# Reading an Interface: A Nanobody Against a DUF943 Family Protein

The target was a DUF943 family protein from Enterobacterales, possibly only one domain of it. The site set a mixed chemical problem. A strand (I21 to H25) offered greasy side chains, and a nearby loop added M96 and P97, which favor nonpolar partners. The same loop ran on into T98, K99 and K100, which brought polarity and positive charge, while D80, E84 and D95 placed negative charge close by. A binder therefore had to bury hydrophobic surface and satisfy charged and polar groups side by side.

Target sequence: MLLAFLMSMLAFWWSLRSVEIVAVHHKNEFSAVLVHHFPITDKGKIDWWIKNKDRLKNEYKIPNPASDGFFSITFWDFGDGYKEAGKYDRRCFDDMPTKKKCIEKTRNLLCQMKEMVIHHL

The binder was a nanobody, a single antibody domain that makes contact mainly through three loops, CDR1 to CDR3. Its residues are numbered sequentially along the chain, not by an antibody scheme.

Starting binder sequence: QVQLVESGGGLVQAGGSLRLSCVVSGSVPYPIFMGWYRQAPGKQRELVAAIFYNDDTDYVDSVKGRFTISKDNAKKTVYLQMNSLKPEDTADYFCNLFAFDGGFKNVWGQGTQVTVSS

The predicted pose of the binder on its target:
Amino acid sequence: MLLAFLMSMLAFWWSLRSVEIVAVHHKNEFSAVLVHHFPITDKGKIDWWIKNKDRLKNEYKIPNPASDGFFSITFWDFGDGYKEAGKYDRRCFDDMPTKKKCIEKTRNLLCQMKEMVIHHL
Amino acid sequence: QVQLVESGGGLVQAGGSLRLSCVVSGSVPYPIFMGWYRQAPGKQRELVAAIFYNDDTDYVDSVKGRFTISKDNAKKTVYLQMNSLKPEDTADYFCNLFAFDGGFKNVWGQGTQVTVSS
């Protein structure tokens, strides 16, 4: 009884954390969105997207479709911040003037959204 | 609106030291890093040192081990301690804020001159 109540309270507090957008890196129709507190479940990701897609369009200019309608949006956990390129597999951003301009690829890619008109999944 | 005001430049002999200060006023949403750029006559402006929100630092190779960037959040101030100065360090030094606010933005200070005589 008490343990189940405490677990429910912890889950409730966890769900109150808001998604924070740290930065958006654009390269044409490709956008990388660096975030904190992104939803863990697929339902949470979809619910967040539906709620926020107009804000993403208006404030961050994403998606940015190519002339054929293709776009790609990736969401990345920002984690410990930007790191240098190195022997580890990292995603690097050329719109940064610093040597620390990369994020870890492993475990930090949270989801990818593409133009999904039709196909396949 | 954010303003950056530099101070601490001057004339110093080679081997000497200077400490540059940059005072930040105004509201700063989502800073990515603050830093120091320098520009010598006839050259492009170059990033010298940066300090990120998480206190990580980044230096151009020519100043590693001689220059140290630091910050004091209570005073809203960023410092560049410049030791073992060389004539090649002679330049205008500019404080910079690199932030994200719907897109990447740069804020610049007015600059402070550092002259290193041999």
């Amino acid at each position: 009884m008490l343990l189940a109540f405490l677990m429910s309270m912890l889950a409730f507090w966890w769900s109150l954390r808001s998604v924070e957008i740290v930065a958006v890196h654009h390269k044409n129709e490709f956008s990388a969105v660096l975030v904190h507190h992104f939803p863990i479940t697929d339902k949470g990701k979809i619910d967040w997207w539906i709620k926020n897609k107009d804000r993403l369009k208006n404030e961050y200019k994403i998606p940015n479709p190519a002339s054929d309608g293709f776009f790609s949006i990736t969401f990345w956990d920002f984690g410990d911040g930007y790191k240098e390129a190195g022997k580890y597999d990292r995603r690097c951003f050329d719109d940064m003037p610093t040597k620390k301009k990369c994020i870890e690829k492993t475990r930090n890619l949270l989801c990818q959204m593409k133009e999904m008109v039709i196909h396949h999944l | 609106q954010v303003q950056l005001v530099e101070s601490g430049g001057g004339l110093v002999q080679a081997g000497g030291s200077l400490r540059l200060s940059c005072v930040v006023s105004g509201s700063v949403p989502y800073p990515i890093f603050m830093g120091w750029y320098r520009q010598a006559p006839g050259k492009q402006r170059e990033l010298v040192a940066a300090i990120f929100y998480n206190d990580d630092t980044d230096y151009v190779d020519s100043v590693k081990g001689r220059f140290t960037i630091s910050k004091d959040n209570a005073k809203k101030t960023v410092y560049l301690q410049m030791n073992s100065l060389k004539p090649e360090d002679t330049a205008d030094y500019f404080c910079n804020l690199f932030a994200f606010d719907g897109g990447f933005k740069n804020v610049w200070g007015q600059g402070t001159q550092v002259t290193v005589s041999s």

In the starting model, binder residues F33, F52, F98, F100 and F104 supplied hydrophobic contacts, while N54, T57, D58, Y59 and D61 supplied hydrogen bonds or charge. Structures and binding outcomes alike were computed here; none was measured. Each mutation was made on the parent sequence, meaning the best design so far.

## Step 1: D56→N

With D56→N, binding was predicted to hold about steady versus the parent sequence, which stayed unchanged. D56, in CDR2, had only slight contact with the target's Y82 and K100. N56 rested against K100, and elsewhere the binder's Y30 gained a hydrogen bond to E20. Asparagine is close to aspartate in size and still polar, which may be why losing the charge cost little.

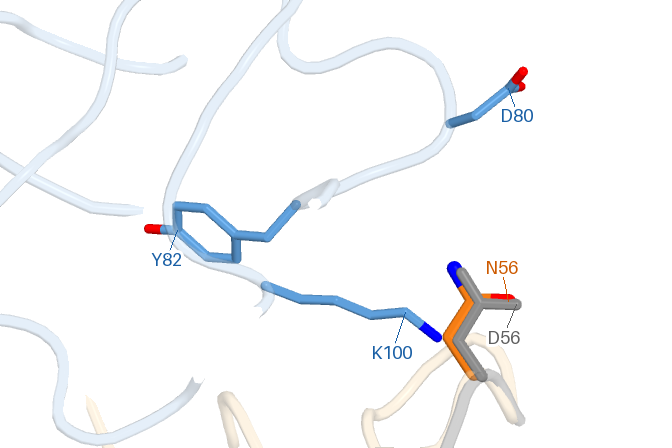
D56→N, with the old side chain in gray, the new one in orange and target residues D80, Y82 and K100 in blue. Throughout, dashed lines are the polar contacts of just the one model drawn; some don't hold up in repeat predictions, and the text doesn't count them.

## Step 2: D58→L

Affinity after D58→L was predicted to stand far below that of the parent sequence, so the mutation was dropped. D58, also in CDR2, lay against the target's K99, and its side chain hydrogen-bonded to the backbone of K99 and K100. It also sat near E84, a like charge that should have been unfavorable. For L58 the model gave no reliable placement. Leucine removed the clash of charges but could not hydrogen-bond through its side chain, and that loss probably mattered more.

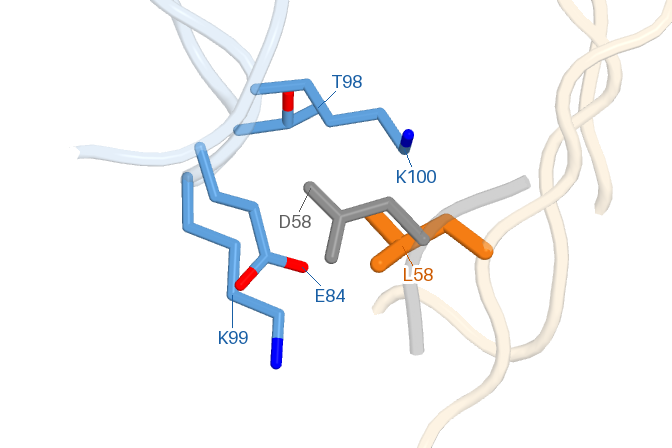
D58→L beside target residues E84, T98, K99 and K100.

## Step 3: F52→Y

If the binder took on F52→Y, its engagement with the target would likely be severely impaired; the parent sequence was kept. F52, in CDR2, packed against Y82, T98 and K100 of the target. Tyrosine keeps the aromatic ring and adds a hydroxyl, but the model settled on no dependable pose, so the new contacts could not be read. One possibility is that the added polar group fitted poorly in a contact made by a plain ring.

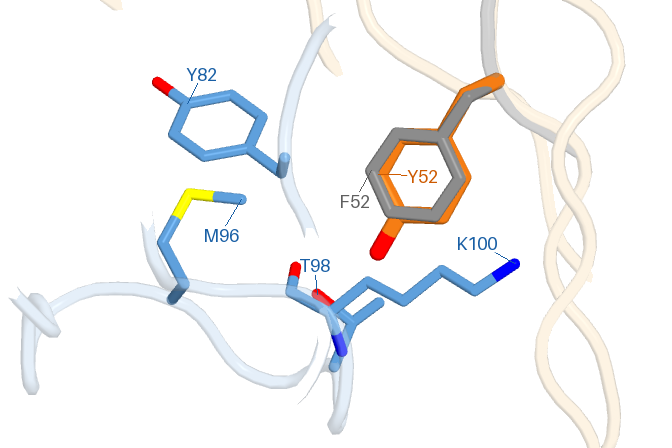
F52→Y laid onto the earlier design's pose, with target residues Y82, M96, T98 and K100.

## Step 4: F52→P

With F52→P, binding was predicted to deteriorate versus the parent sequence, and the mutation was not carried forward. Where F52 had packed on Y82, T98 and K100, P52 kept no lasting contact with the target, and the binder as a whole was modelled in a different pose. Proline is smaller and has no aromatic ring, so it probably could not replace the surface that phenylalanine had covered.

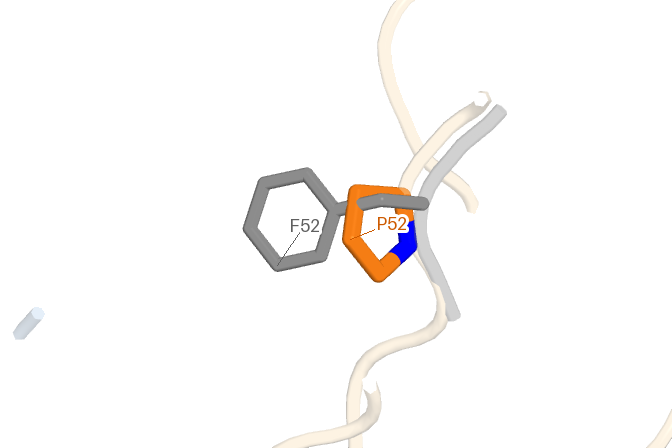
F52→P, with the old binder laid onto the new pose and no target residue close enough to be drawn.

## Step 5: D58→G

Affinity after D58→G was predicted to stand far below that of the parent sequence, which again remained in place. This mutation took away the whole side chain that had bonded to the backbone of K99 and K100 and lain against K99. No trustworthy pose emerged for G58. Like leucine at this position, glycine has no side-chain group able to form those hydrogen bonds, which is the likeliest common reason for the two losses.

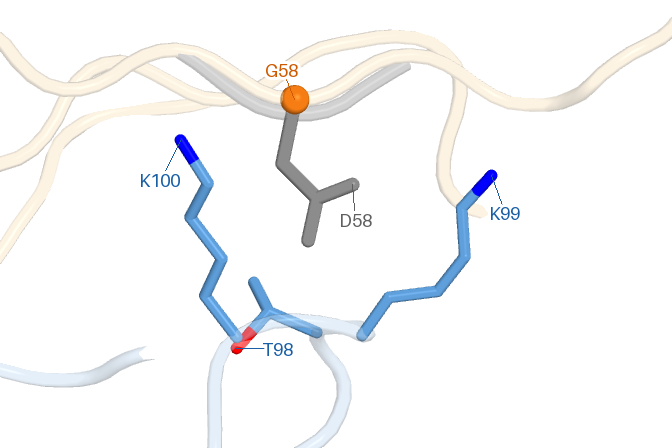
D58→G laid onto the earlier design's pose, with target residues T98, K99 and K100.

## Step 6: P31→I

If the binder took on P31→I, its engagement with the target would likely be impaired, so P31 stayed. This CDR1 residue had made no lasting contact with the target, and the model of the I31 variant was too uncertain to interpret. The contacts therefore do not explain the result. P31 does sit between Y30 and I32, both of which touched the target, so an indirect effect through the loop is conceivable but unproven.

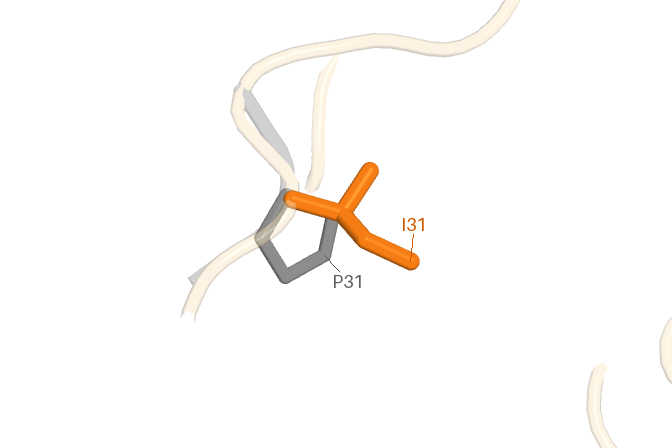
P31→I in CDR1, with no target residue close enough to be drawn.

## Step 7: D56→Y

With D56→Y, binding was predicted to deteriorate versus the parent sequence, and D56 was retained. The aspartate had only grazed Y82 and K100, and the tyrosine variant yielded no pose firm enough to show what replaced that contact. Asparagine had been tolerated here. Tyrosine is much bulkier, so size, more than the loss of charge, may have been the difficulty.

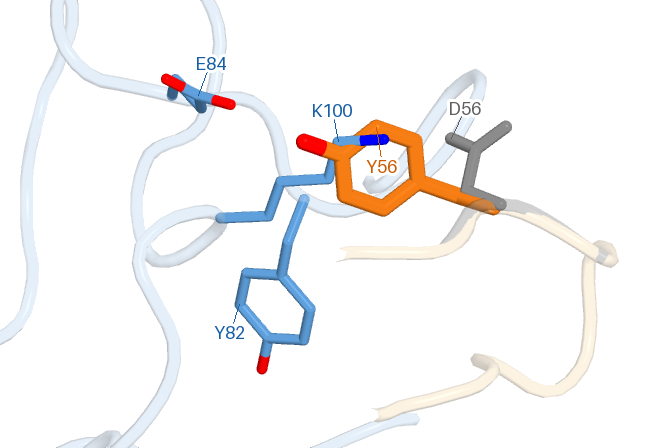
D56→Y laid onto the earlier design's pose, with target residues Y82, E84 and K100.

## Step 8: F104→G

Affinity after F104→G was predicted to stand far below that of the parent sequence, and the mutation was rejected. F104, in CDR3, packed against A23, H25 and D95 of the target, reaching both the strand and the loop. Glycine has no side chain with which to cover that surface, and the model no longer placed the complex with confidence. Loss of buried hydrophobic area is the probable reason.

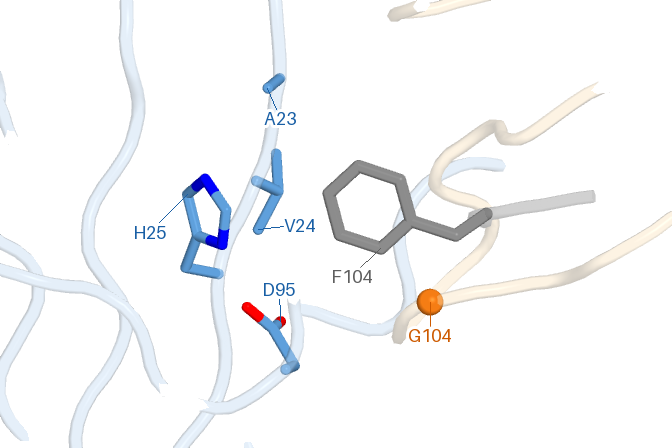
F104→G beside target residues A23, V24, H25 and D95.

## Step 9: Y53→S

If the binder took on Y53→S, its engagement with the target would likely be enhanced. The mutation was kept, and the parent sequence now carried S53. Y53, in CDR2, had no steady contact with the target, and neither did S53. The smaller, polar serine replaced a large aromatic ring without changing any listed contact, so the interface does not show where the predicted gain came from.

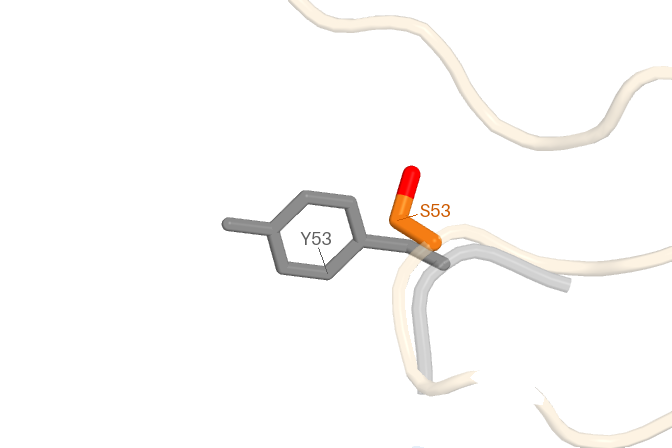
Y53→S in CDR2, with no target residue close enough to be drawn.

## Step 10: D55→G

With D55→G, binding was predicted to hold about steady versus the parent sequence, which kept D55. Neither the aspartate nor the glycine had a lasting contact with the target. The binder's framework residue L47 gained packing on P97, but this brought no clear predicted benefit. Since D55 did not touch the target, its charge and side chain were probably of little consequence to binding.

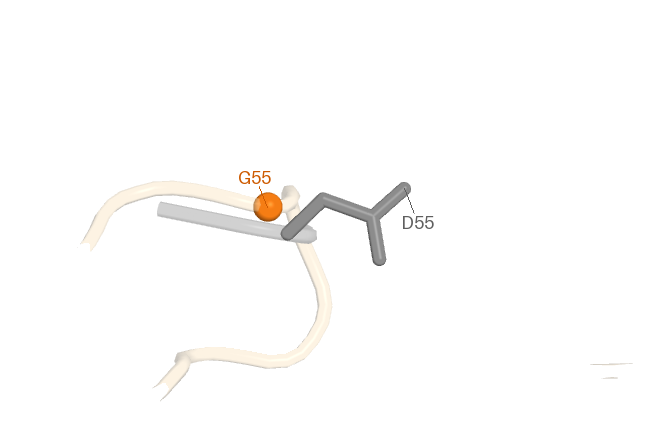
D55→G in CDR2, with no target residue close enough to be drawn.

## Step 11: F33→L

Affinity after F33→L was predicted to stand far below that of the parent sequence, so F33 remained. This CDR1 phenylalanine packed on P97 and T98 of the target. L33 only skimmed the same two residues, and new packing of D58 on T98 did not make up for it. Leucine is hydrophobic but smaller and not aromatic, which suggests that greasiness alone was not enough here.

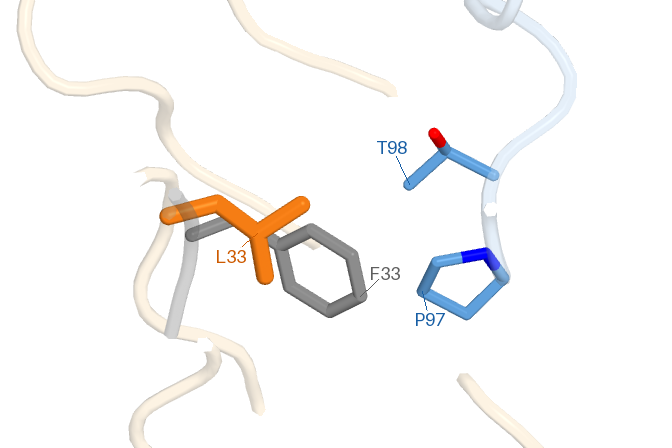
F33→L beside target residues P97 and T98.

## Step 12: F33→I

If the binder took on F33→I, its engagement with the target would likely be severely impaired, and the mutation was discarded. The packing of F33 on P97 and T98 was again at stake, but this time the model offered no pose secure enough to compare. Isoleucine, like leucine, is hydrophobic without a ring, so it probably fell short in the same way.

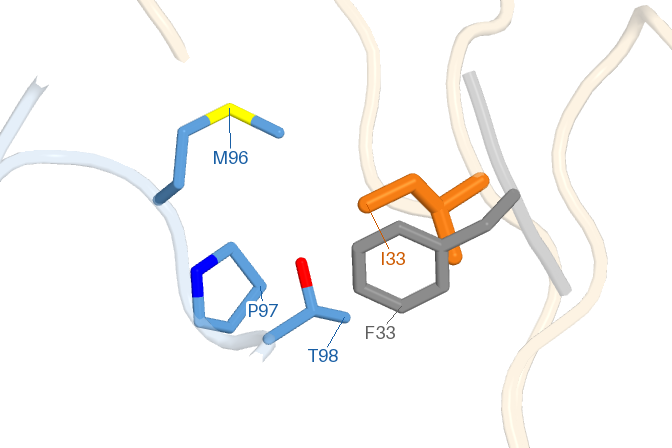
F33→I beside target residues M96, P97 and T98.

## Step 13: F52→Y

With F52→Y, now tried beside S53, binding was again predicted to deteriorate versus the parent sequence, so F52 stayed. This time the pose could be read. Y52 still packed on T98 and K100 and gained hydrogen bonds to T98 and to the backbone of K100. It lost its packing on Y82, however, and T57 lost its own backbone hydrogen bond to K100. The new polar contacts apparently did not repay those losses.

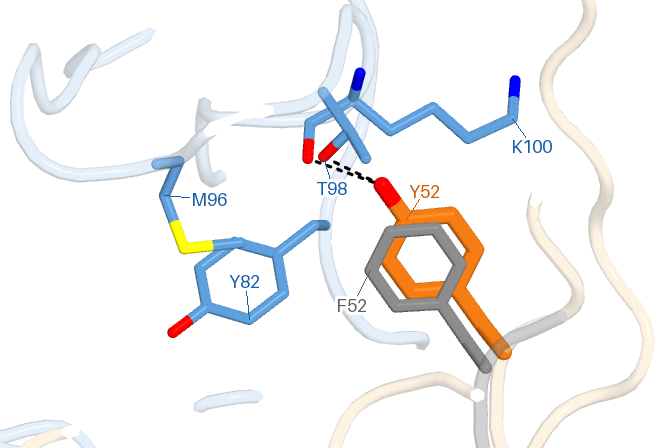
F52→Y on the S53 parent, with target residues Y82, M96, T98 and K100.

## Step 14: F98→L

Affinity after F98→L was predicted to stand far below that of the parent sequence, which was left as it was. F98, in CDR3, packed on P97, whereas L98 had only faint contact with M96. Other contacts moved too: I32 lost Y82 and F104 lost D95, while D58 gained packing on T98. The smaller, ringless leucine probably filled the space less well, with effects beyond its own position.

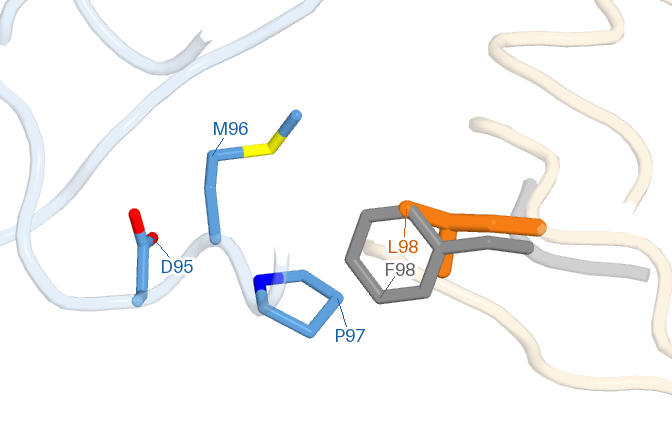
F98→L beside target residues D95, M96 and P97.

## Step 15: N54→R

If the binder took on N54→R, its engagement with the target would likely be impaired, and N54 was retained. In CDR2, the N54 side chain hydrogen-bonded to the backbone of D80. R54 instead packed on D80 and formed a salt bridge with it. Opposite charges attract, yet the exchange was predicted to be a poor one. Arginine's greater size may have carried a cost, though the contacts do not show it.

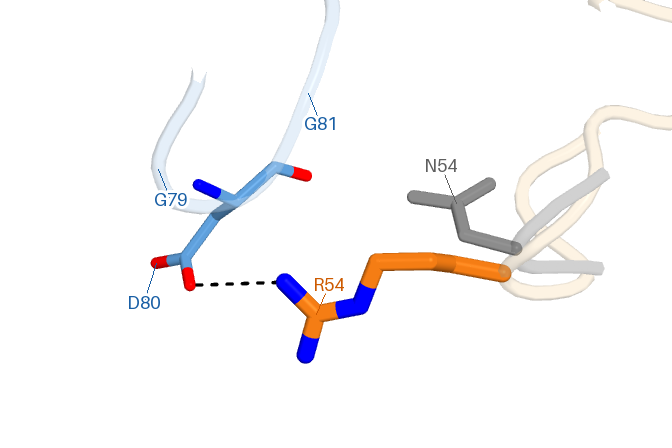
N54→R beside target residues G79, D80 and G81.

## Step 16: F104→L

With F104→L, binding was predicted to deteriorate versus the parent sequence, and F104 was kept. L104 still packed on D95 but lost A23 and H25, while L47 gained packing on P97. The likely reason is leucine's smaller reach: it kept part of the hydrophobic contact but not the part on the strand.

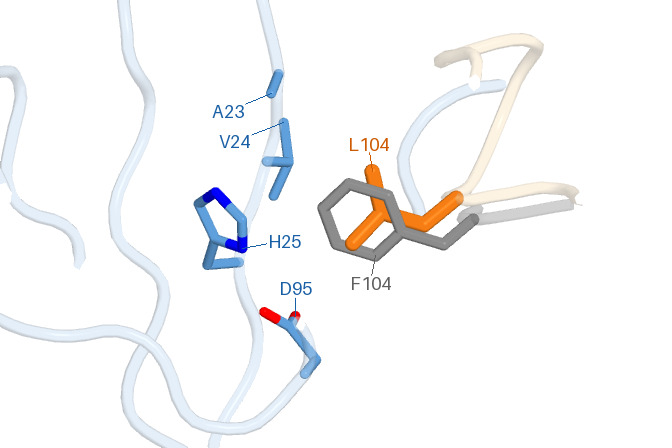
F104→L beside target residues A23, V24, H25 and D95.

## Step 17: F33→W

Affinity after F33→W was predicted to stand far below that of the parent sequence, so F33 stayed once more. Tryptophan is aromatic, as phenylalanine is, but larger, and no credible pose was found for it against P97 and T98. Taken with the failures of leucine and isoleucine, this suggests that the position needed both a ring and a limited size.

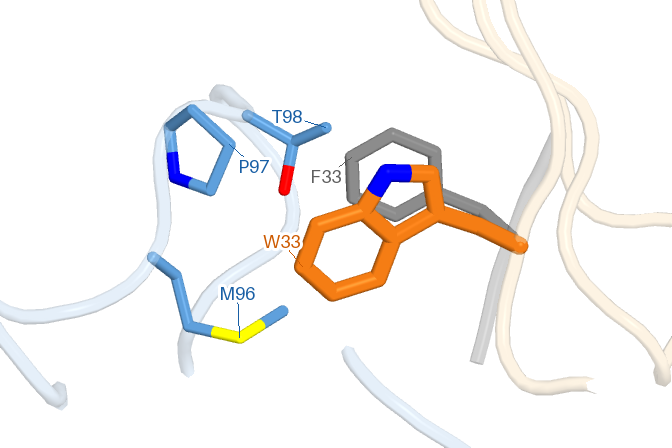
F33→W laid onto the earlier design's pose, with target residues M96, P97 and T98.

## Step 18: A99→L

If the binder took on A99→L, its engagement with the target would likely be enhanced, and the mutation was carried forward beside S53. A99 lies in CDR3 between F98 and F100, both contact residues, but neither alanine nor leucine touched the target steadily itself. Leucine is larger and more hydrophobic and may have supported the loop from within, but the contacts do not establish this.

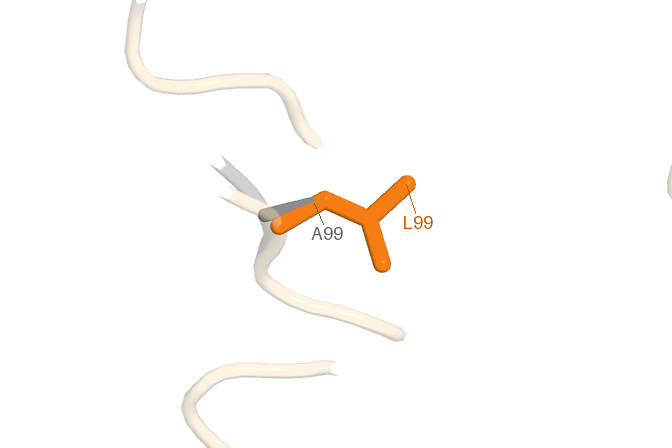
A99→L in CDR3, with no target residue close enough to be drawn.

## The final design

The best design carried Y53→S and A99→L, and its predicted binding was far better than that of the starting binder. Its modelled interface was confident and kept most of the original contacts.

Final binder sequence: QVQLVESGGGLVQAGGSLRLSCVVSGSVPYPIFMGWYRQAPGKQRELVAAIFSNDDTDYVDSVKGRFTISKDNAKKTVYLQMNSLKPEDTADYFCNLFLFDGGFKNVWGQGTQVTVSS

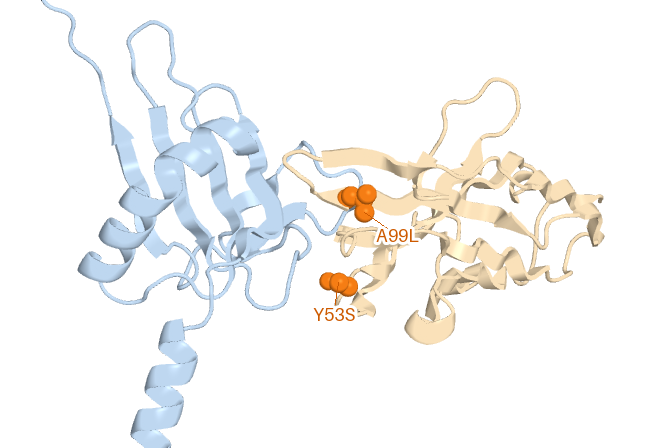
The whole final complex, with the target in pale blue, the binder in pale orange and the side chains that differ from the start, S53 and L99, as orange spheres.

## What this target wants from a binder

The predictions favor phenylalanine at four tested positions. F33 faces P97 and T98, and leucine, isoleucine and tryptophan all fared far worse there. F52 covers Y82, T98 and K100, where tyrosine and proline both lost ground. F98 meets M96 and P97, and F104 spans A23, H25 and D95; leucine was worse at each, and glycine was far worse at 104. F100 packs on the strand and Y60 but was never tested.

Polar side chains matter where they reach the loop backbones. D58 should keep its hydrogen bonds to K99 and K100 despite the nearby E84, since neither leucine nor glycine could replace them. N54 was favored over arginine at D80, a warning that a salt bridge is not automatically an improvement. D56 accepted asparagine but not tyrosine, and D55 accepted glycine.

Positions away from the target still count. S53 and L99 were each predicted to help without touching it, and P31→I to hurt, for reasons the contacts leave open. The predictions therefore favor keeping the aromatic contacts and the backbone hydrogen bonds, avoiding bulk at position 56, and looking for gains among residues beside the interface.